# Reviewing a minibinder against a cupin barrel protein

The target was a Cupin 2 conserved barrel domain protein from Bacteroidota, and the binder was a helical miniprotein of 64 residues.

Target sequence: MKVEKEVICLGHRIIPHQTSGSYDLIEGISAPGVPGPPPHYHSKYHEVFVVTEGALEFLIDGNPVTVKAGESIDIPANTLHTFTNQGESNCRYLNIHSPKGFLGLFETFGVDASEQHAFEKSVAPDVISRVLQRATDFDMHIIVS

Starting binder sequence: DIEEIKEKYENVEPGDYFEAEVIAYYQLFPARRGYGDYSKEDIEQLEAIYEEVKRKRKAYEAAQ

Predicted starting complex, target first:
Amino acid sequence: MKVEKEVICLGHRIIPHQTSGSYDLIEGISAPGVPGPPPHYHSKYHEVFVVTEGALEFLIDGNPVTVKAGESIDIPANTLHTFTNQGESNCRYLNIHSPKGFLGLFETFGVDASEQHAFEKSVAPDVISRVLQRATDFDMHIIVS
Amino acid sequence: DIEEIKEKYENVEPGDYFEAEVIAYYQLFPARRGYGDYSKEDIEQLEAIYEEVKRKRKAYEAAQ
């Protein structure tokens, strides 16, 4: 059995979980003030977020939705979305992408959380540039608004 | 680190305003919360960079 490795991806702590079904599962931890991803949609991925601690503020097709601990949100394919932790403490959540494949982004750009300066490395300017350039490789279609 | 960001800002073409804005944003907002080794002066400079790039992007988009 492989031990799950926590990474920092775009400033967020990510704990991937191995799954055998047609989905990827992660646990995310978003500190206050860390930005969510640029607004984007997926052409084939469906997502679910289940908040387990704190709250996340989503923007769904331009409409704000707050998801509190104990609540969930379903994000169908082709739905423009982003999220932030607007609170004063960490927010923890489970996130599912279906079908499998989106974990590739975290594997490609995640910095081992045990590295010195892992947070800063995960949001370095060249990393951000690379994520933006390669987003479509992971079915992440960023909207410039 | 901040000098690198300032240099990118100075040379930004309109097609890259969004990228520059995203880079500045990912530096500024965590810095306000104590992430990274940014001084107060650095944070003020990041704020100025972010707002100027955002202004340029919005002005460019409005002129389309």

The site on the target combined a helical region, including F119, E120, V123, P125, I128, S129 and L132, with several loops. These supplied L10, a proline-rich stretch from A31 to P39, and the tail of the chain from I142 to S145.

The starting binder laid its second helix across this surface. Its F18, V22, I23, Y25, Y26 and P30 made nonpolar contacts, while E19, Y26 and Q27 formed hydrogen bonds and R33 formed a salt bridge with target E88. The binder loop carrying Y35 and G36 also reached the target, as did R57 in the third helix.

All structures and outcomes here were computed by a predictive model rather than measured, and real binding may differ. Each variant was made from, and compared with, the best design up to that point, called the template.

## E to A at position 10

The first variant changed E to A at position 10 and ranked about level with the starting design. This residue sat in the binder's first helix, where neither glutamate nor alanine made lasting contact with the target. Removing a charge away from the interface apparently mattered little, and the starting design remained the template.

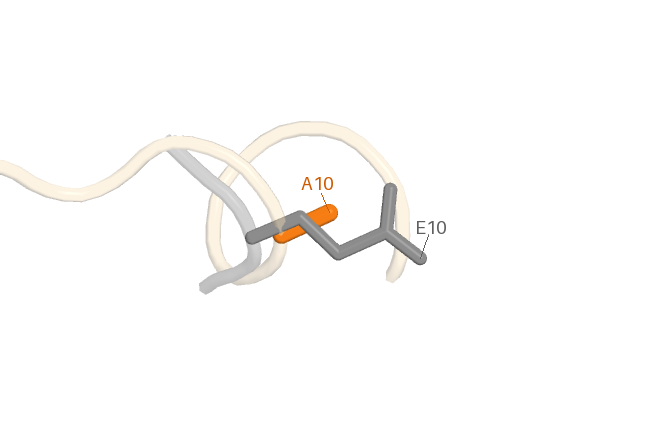
E to A at binder position 10, with the old side chain in gray and the new one in orange; target residues, blue in the close-ups, were too distant to be drawn here. Each close-up shows one of several predicted models, with close polar atoms joined by dashes; the discussion ignores those that don't recur across predictions.

## P to L at position 30

With P to L at position 30, in the second helix, the binder was predicted to bind better. The proline had rested against target P35 and F119, whereas the leucine lay against F119 and V123. Leucine offers more nonpolar surface and, unlike proline, can donate the backbone hydrogen bond that a regular helix uses. Either property could have helped.

Other contacts shifted too. Binder F29 came to lie along target G33, V34 and P35. Binder Y26 and Q27 lost their hydrogen bonds to the backbone of target G36 and V123, respectively, and binder R33 stopped packing against target P32. This variant became the template.

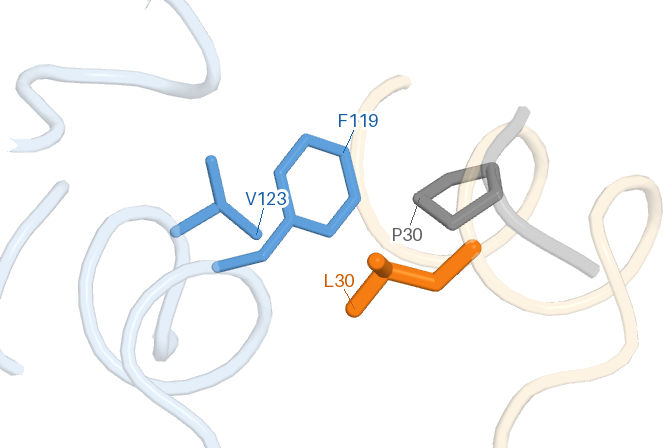
P to L at binder position 30 beside target F119 and V123, with the old binder superimposed on the new pose.

## R to M at position 33 and E to L at position 61

Two mutations came together, R to M at position 33 and E to L at position 61, and computed binding went up. In the second helix, R33 had been hydrogen bonded to the backbone of target P32, while the methionine found no consistent partner. In the third helix, E61 had only grazed target V144, while the leucine settled against S145. Binder F18 also gained contact with target L132, and binder R57 gained a hydrogen bond to the backbone of target V144.

A closer fit against the target's tail was one plausible explanation, but neither mutation was tested alone. Both were carried forward.

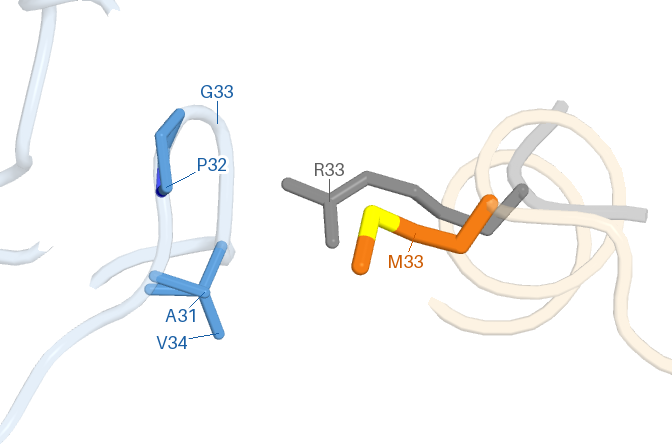
R to M at binder position 33, shown with target A31, P32, G33 and V34.

## Y to W at position 35

The variant with Y to W at position 35 ranked lower than the template. From the loop after the second helix, the tyrosine had packed against target F119 and E120. The tryptophan only brushed F119. Its larger double ring probably could not sit where the single ring had, so the added bulk gave less contact. Tyrosine was kept.

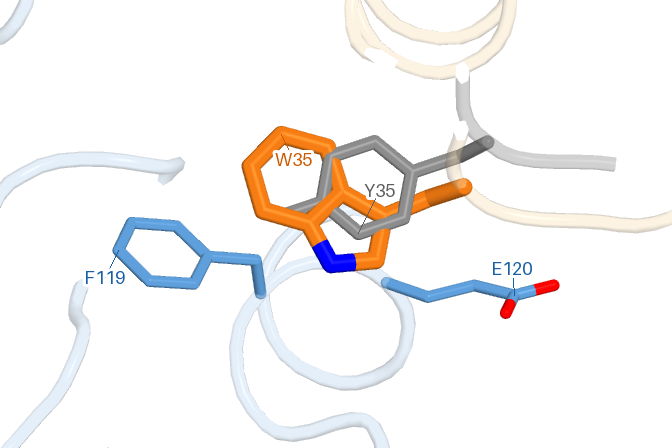
Y to W at binder position 35, next to target F119 and E120.

## F to I at position 18 and I to R at position 23

Combining F to I at position 18 with I to R at position 23 sent computed binding sharply down. In the template, these second-helix residues covered separate nonpolar patches: F18 met target L132, I142 and V144, and I23 met target P125 and I128. The variant could not be placed reliably on the target, so its contacts were unknown. Losing the aromatic ring, bringing a charge to a hydrophobic patch, or both might have been responsible. Neither mutation was retained.

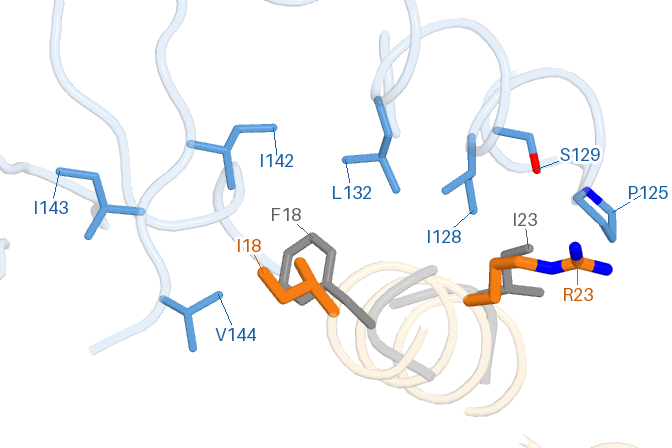
F to I at binder position 18 and I to R at position 23, with target P125, I128, S129, L132 and I142 to V144.

## F to Y at position 18 and F to A at position 29

A variant pairing F to Y at position 18 with F to A at position 29 ranked higher. The tyrosine kept a ring against target I142 and V144 but no longer met L132. Farther along the helix, the alanine still touched target P35 and gave up the phenylalanine's contacts with G33 and V34.

Binder M33 now packed against target V34 and F119, which suggested that trimming position 29, one helical turn away, had made room for it. Meanwhile, binder L30 lost a contact with target E120, and binder R57 lost its hydrogen bond to the V144 backbone. The gain could not be assigned to either mutation alone, and both entered the template.

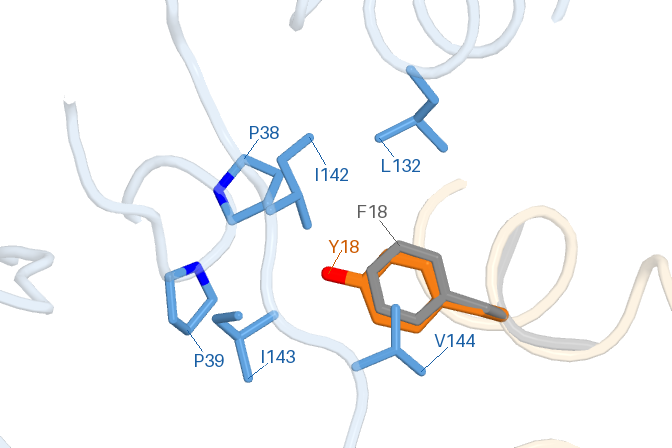
F to Y at binder position 18, among target P38, P39, L132 and I142 to V144.

## Y to E at position 25

Computed binding hardly moved with Y to E at position 25. Both side chains reached from the second helix to target P35, and binder R57 regained its hydrogen bond to the backbone of target V144. The nonpolar stem of glutamate may have been enough to stand in for the ring at this contact. The template kept its tyrosine.

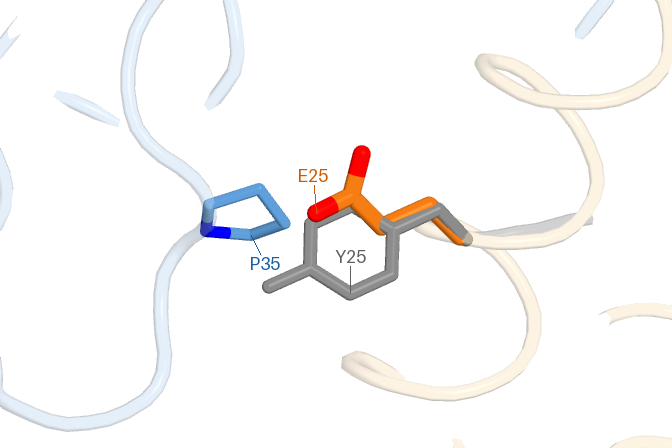
Y to E at binder position 25, beside target P35.

## Y to F at position 26

Changing Y to F at position 26 gave a variant that was predicted to bind worse. From the middle of the second helix, the phenylalanine touched target L10, P35, V123 and I128, just as the tyrosine had, and binder R57 gained a hydrogen bond to the V144 backbone. These contacts did not explain the drop. Since only a hydroxyl was removed, a polar group on the ring may have been useful, even though its earlier hydrogen bond to target G36 had already been lost. The mutation was dropped.

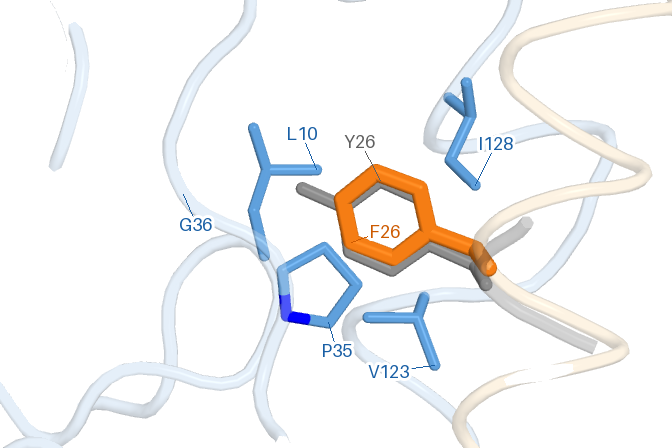
Y to F at binder position 26, with target L10, P35, G36, V123 and I128.

## M to S at position 33

After M to S at position 33, the design ranked far lower. The methionine had lain against target G33, V34 and F119, linking the proline-rich loop to the helical region. Serine made no stable contact, presumably because it was too short and polar to fill that space. Binder Q27 recovered its hydrogen bond to the backbone of target V123, but binder V22 lost contact with target I128, and binder Y35 with target E120. The template was unchanged.

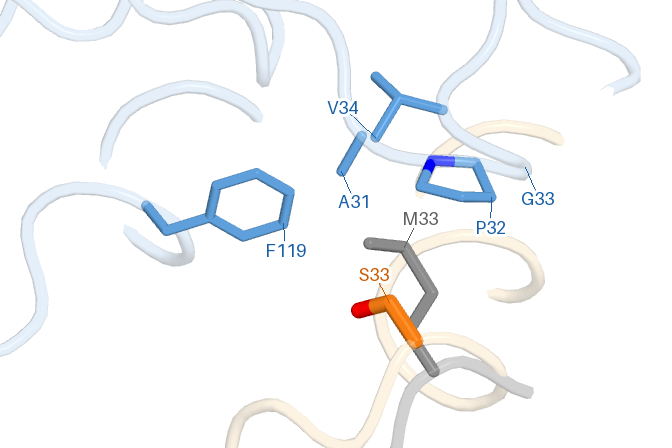
M to S at binder position 33, near target A31 to V34 and F119.

## M to W at position 33

Another mutation at the same place, M to W at position 33, was predicted to make binding much worse. The tryptophan lay against target A31 and P32 instead of G33, V34 and F119. Its broad, rigid ring seemed unable to enter the space that the flexible methionine occupied. Together with the serine result, this suggested that shape mattered here as well as reach and hydrophobicity. Methionine stayed.

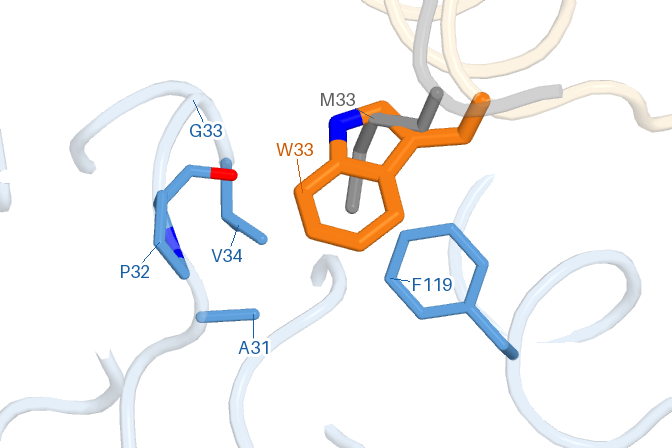
M to W at binder position 33, shown with target A31 to V34 and F119.

## Y to V at position 26

Computed binding fell steeply with Y to V at position 26. The tyrosine had spanned target L10, P35, V123 and I128, whereas the valine variant had no dependable predicted placement. A short, branched side chain probably could not reach both the loop and helical sides of the site, and valine is also a relatively poor helix former. It was not carried forward.

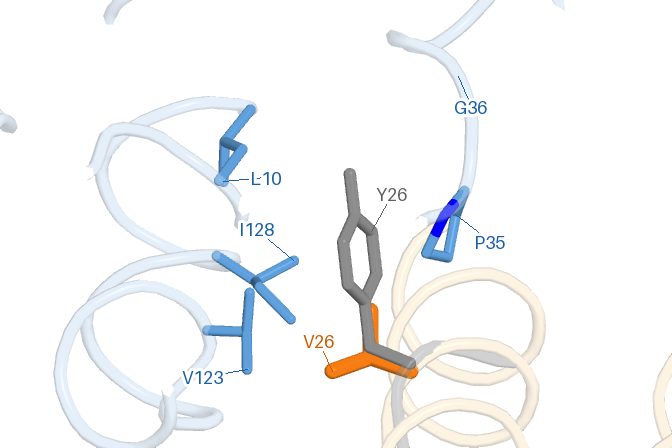
Y to V at binder position 26, with the variant superimposed on the earlier design's pose beside target L10, P35, G36, V123 and I128.

## L to W at position 30

The variant carrying L to W at position 30 ranked far below the template. Leucine had contacted target F119 and V123. Tryptophan kept F119 but exchanged the nonpolar V123 for the charged E120, and binder Y26 lost its contact with target L10. The large ring may have been too bulky for the leucine's place and disturbed the packing nearby. The template retained leucine.

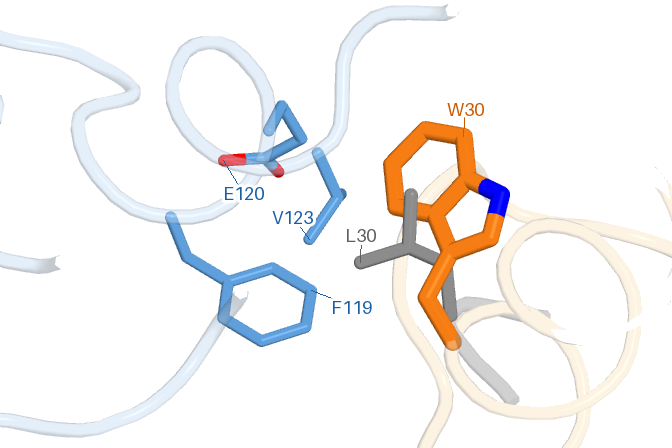
L to W at binder position 30, with target F119, E120 and V123.

## Y to H at position 26

With Y to H at position 26, the design was predicted to bind better. Histidine preserved the contacts with target P35, V123 and I128 and gave up the one with L10. In the third helix, binder L61 gained contact with target V144.

Histidine and tyrosine both combine a flat ring with a polar group, whereas phenylalanine lacks the polar group and valine lacks both. That combination may have suited this position, with the smaller ring fitting more easily, although no hydrogen bond from the histidine to the target appeared. This variant became the template.

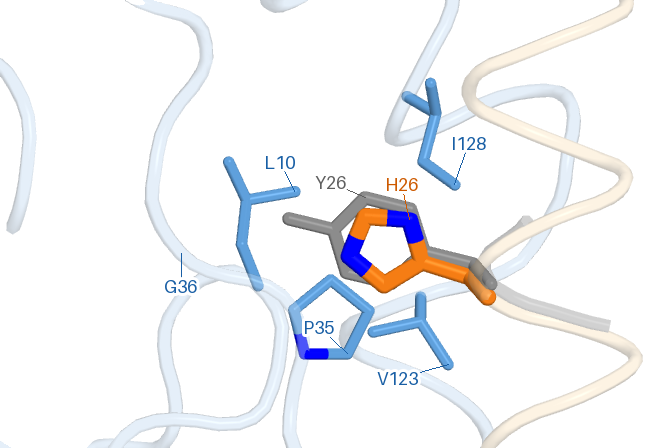
Y to H at binder position 26, among target L10, P35, G36, V123 and I128.

## Y to R at position 18

Mutating Y to R at position 18 brought computed binding down by a wide margin. The tyrosine ring had rested on target I142 and V144, while arginine only skimmed I142, I143 and V144. A flexible, charged side chain was probably a poor replacement for a flat ring on this hydrophobic tail. Tyrosine remained in place.

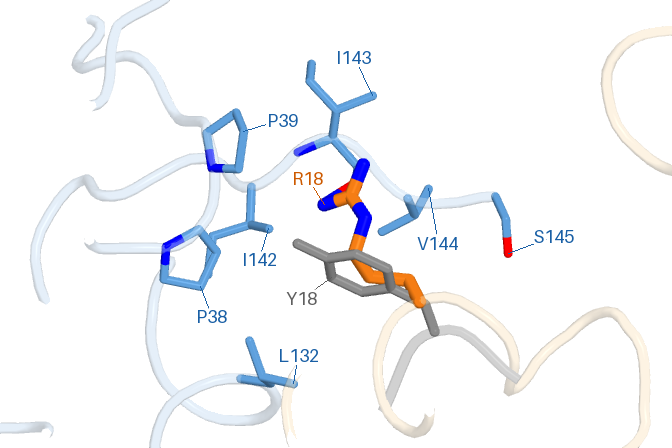
Y to R at binder position 18, with target P38, P39, L132 and I142 to S145.

## I to Y at position 23 and H to L at position 26

Together, I to Y at position 23 and H to L at position 26 produced a variant that ranked much lower. Binder I23 had covered target P125 and I128, and H26 had met P35, V123 and I128. The predicted arrangement of the variant was too uncertain to give new contacts. Tyrosine might have crowded the first patch, and leucine removed the polar ring from the second, but their effects could not be separated. Both were discarded.

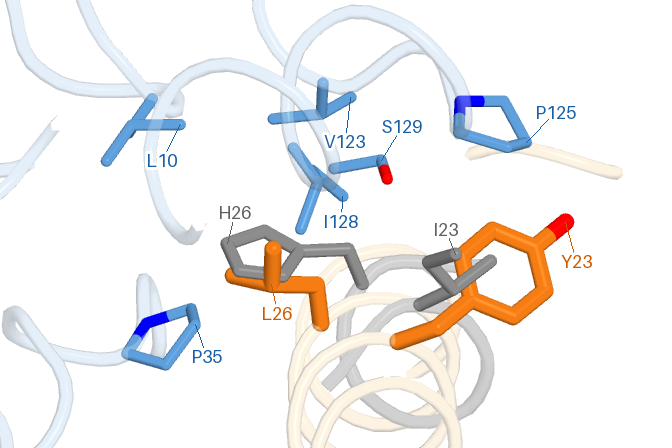
I to Y at binder position 23 and H to L at position 26, with target L10, P35, V123, P125, I128 and S129.

## Y to M at position 18 and H to M at position 26

A binder with Y to M at position 18 and H to M at position 26 was predicted to bind far worse. It lacked both the ring that had met target I142 and V144 and the ring that had met P35, V123 and I128, and no reliable complex emerged. Flexible chains may have failed to replace those rigid surfaces, though either mutation could have caused most of the loss. The template stayed as it was.

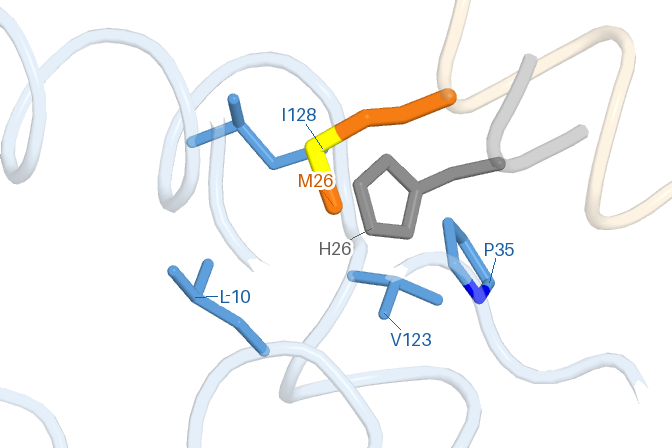
H to M at binder position 26, near target L10, P35, V123 and I128.

## Y to E at position 25, alongside H26

The mutation Y to E at position 25 recurred, now in the template containing H26, and left the ranking essentially unchanged. Glutamate again took over the tyrosine's contact with target P35. The same result in two backgrounds supported the idea that this contact did not require a ring. The mutation was not adopted.

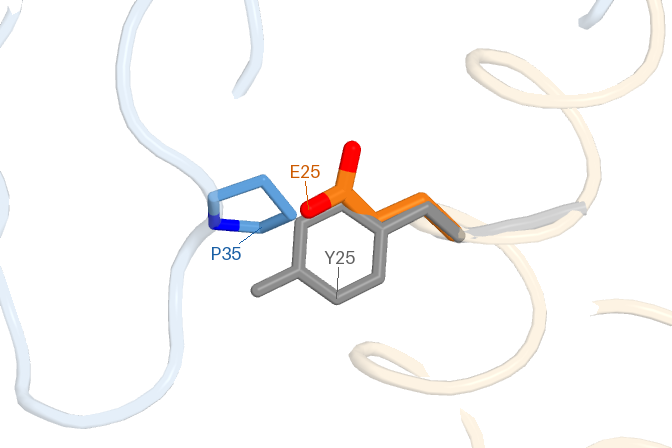
Y to E at binder position 25, shown with target P35.

## Y to H at position 18

The variant with Y to H at position 18 was predicted to bind about as well as the template. Histidine held the contact with target V144 and lost the one with I142. Set against the arginine result, this suggested that the position accepted some polarity when it came on a flat ring. The template continued with tyrosine.

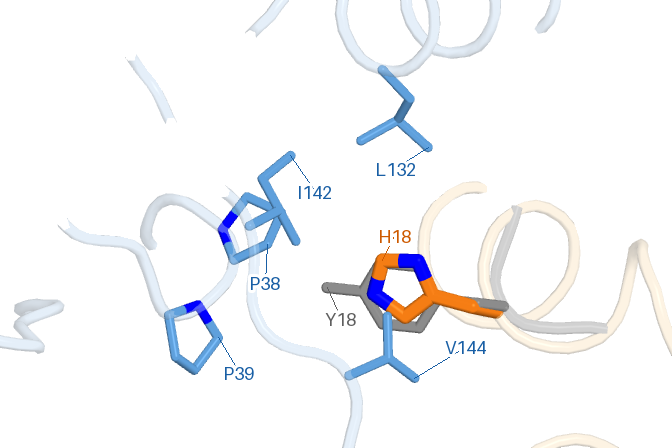
Y to H at binder position 18, with target P38, P39, L132, I142 and V144.

## V to M at position 53

Changing V to M at position 53 raised computed binding. Neither residue, in the third helix, made persistent contact with the target, so the interface offered no direct explanation. Methionine favors helices more than valine does and might have improved the binder's own packing, but that remained a conjecture. The mutation was kept.

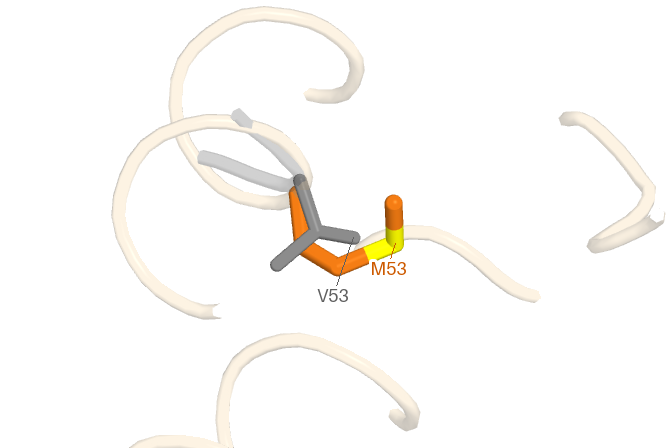
V to M at binder position 53, with no target residue near enough to be drawn.

## The final design and what the predictions favored

That last variant was the best overall. It ranked far higher than the starting design, and its interface was predicted with confidence. It carried F to Y at position 18, Y to H at position 26, F to A at position 29, P to L at position 30, R to M at position 33, V to M at position 53 and E to L at position 61.

Final binder sequence: DIEEIKEKYENVEPGDYYEAEVIAYHQLALARMGYGDYSKEDIEQLEAIYEEMKRKRKAYLAAQ

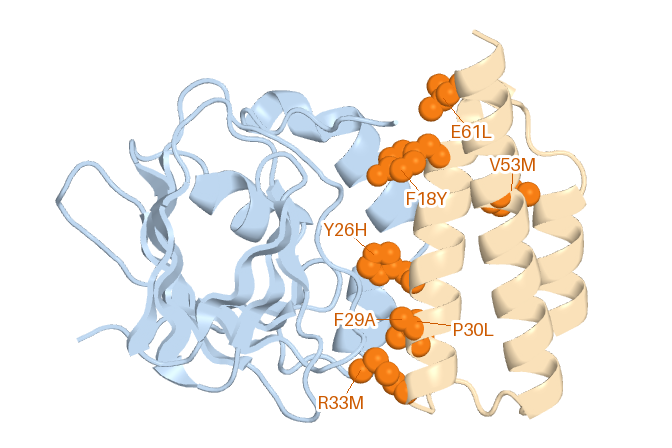
The whole final complex, with the target in pale blue, the binder in pale orange and the side chains that differed from the start as orange spheres.

The predictions favored a largely nonpolar helical face with closely fitted side chains. On the binder, that meant an aromatic ring at position 18 against the target's I142 and V144, and a polar ring at position 26, preferably histidine, between target P35, V123 and I128. It also meant leucine at position 30 on target F119 and V123, methionine at position 33 between target V34 and F119, and tyrosine at position 35 against target F119 and E120.

Binder V22 and I23 covered the patch formed by target P125, I128 and L132, while binder E19 hydrogen bonded to target S129 and R57 to the backbone of S145. None of these was varied alone. Alanine at position 29 and leucine at position 61 were favored only as members of paired mutations. Position 25 accepted tyrosine or glutamate, and methionine was preferred to valine at position 53, away from the interface.

The predictions argued against tryptophan at positions 30, 33 and 35, serine at 33, arginine at 18, and phenylalanine or valine at 26. Every variant that removed the ring from position 18 or 26, alone or with another mutation, was predicted to bind far worse.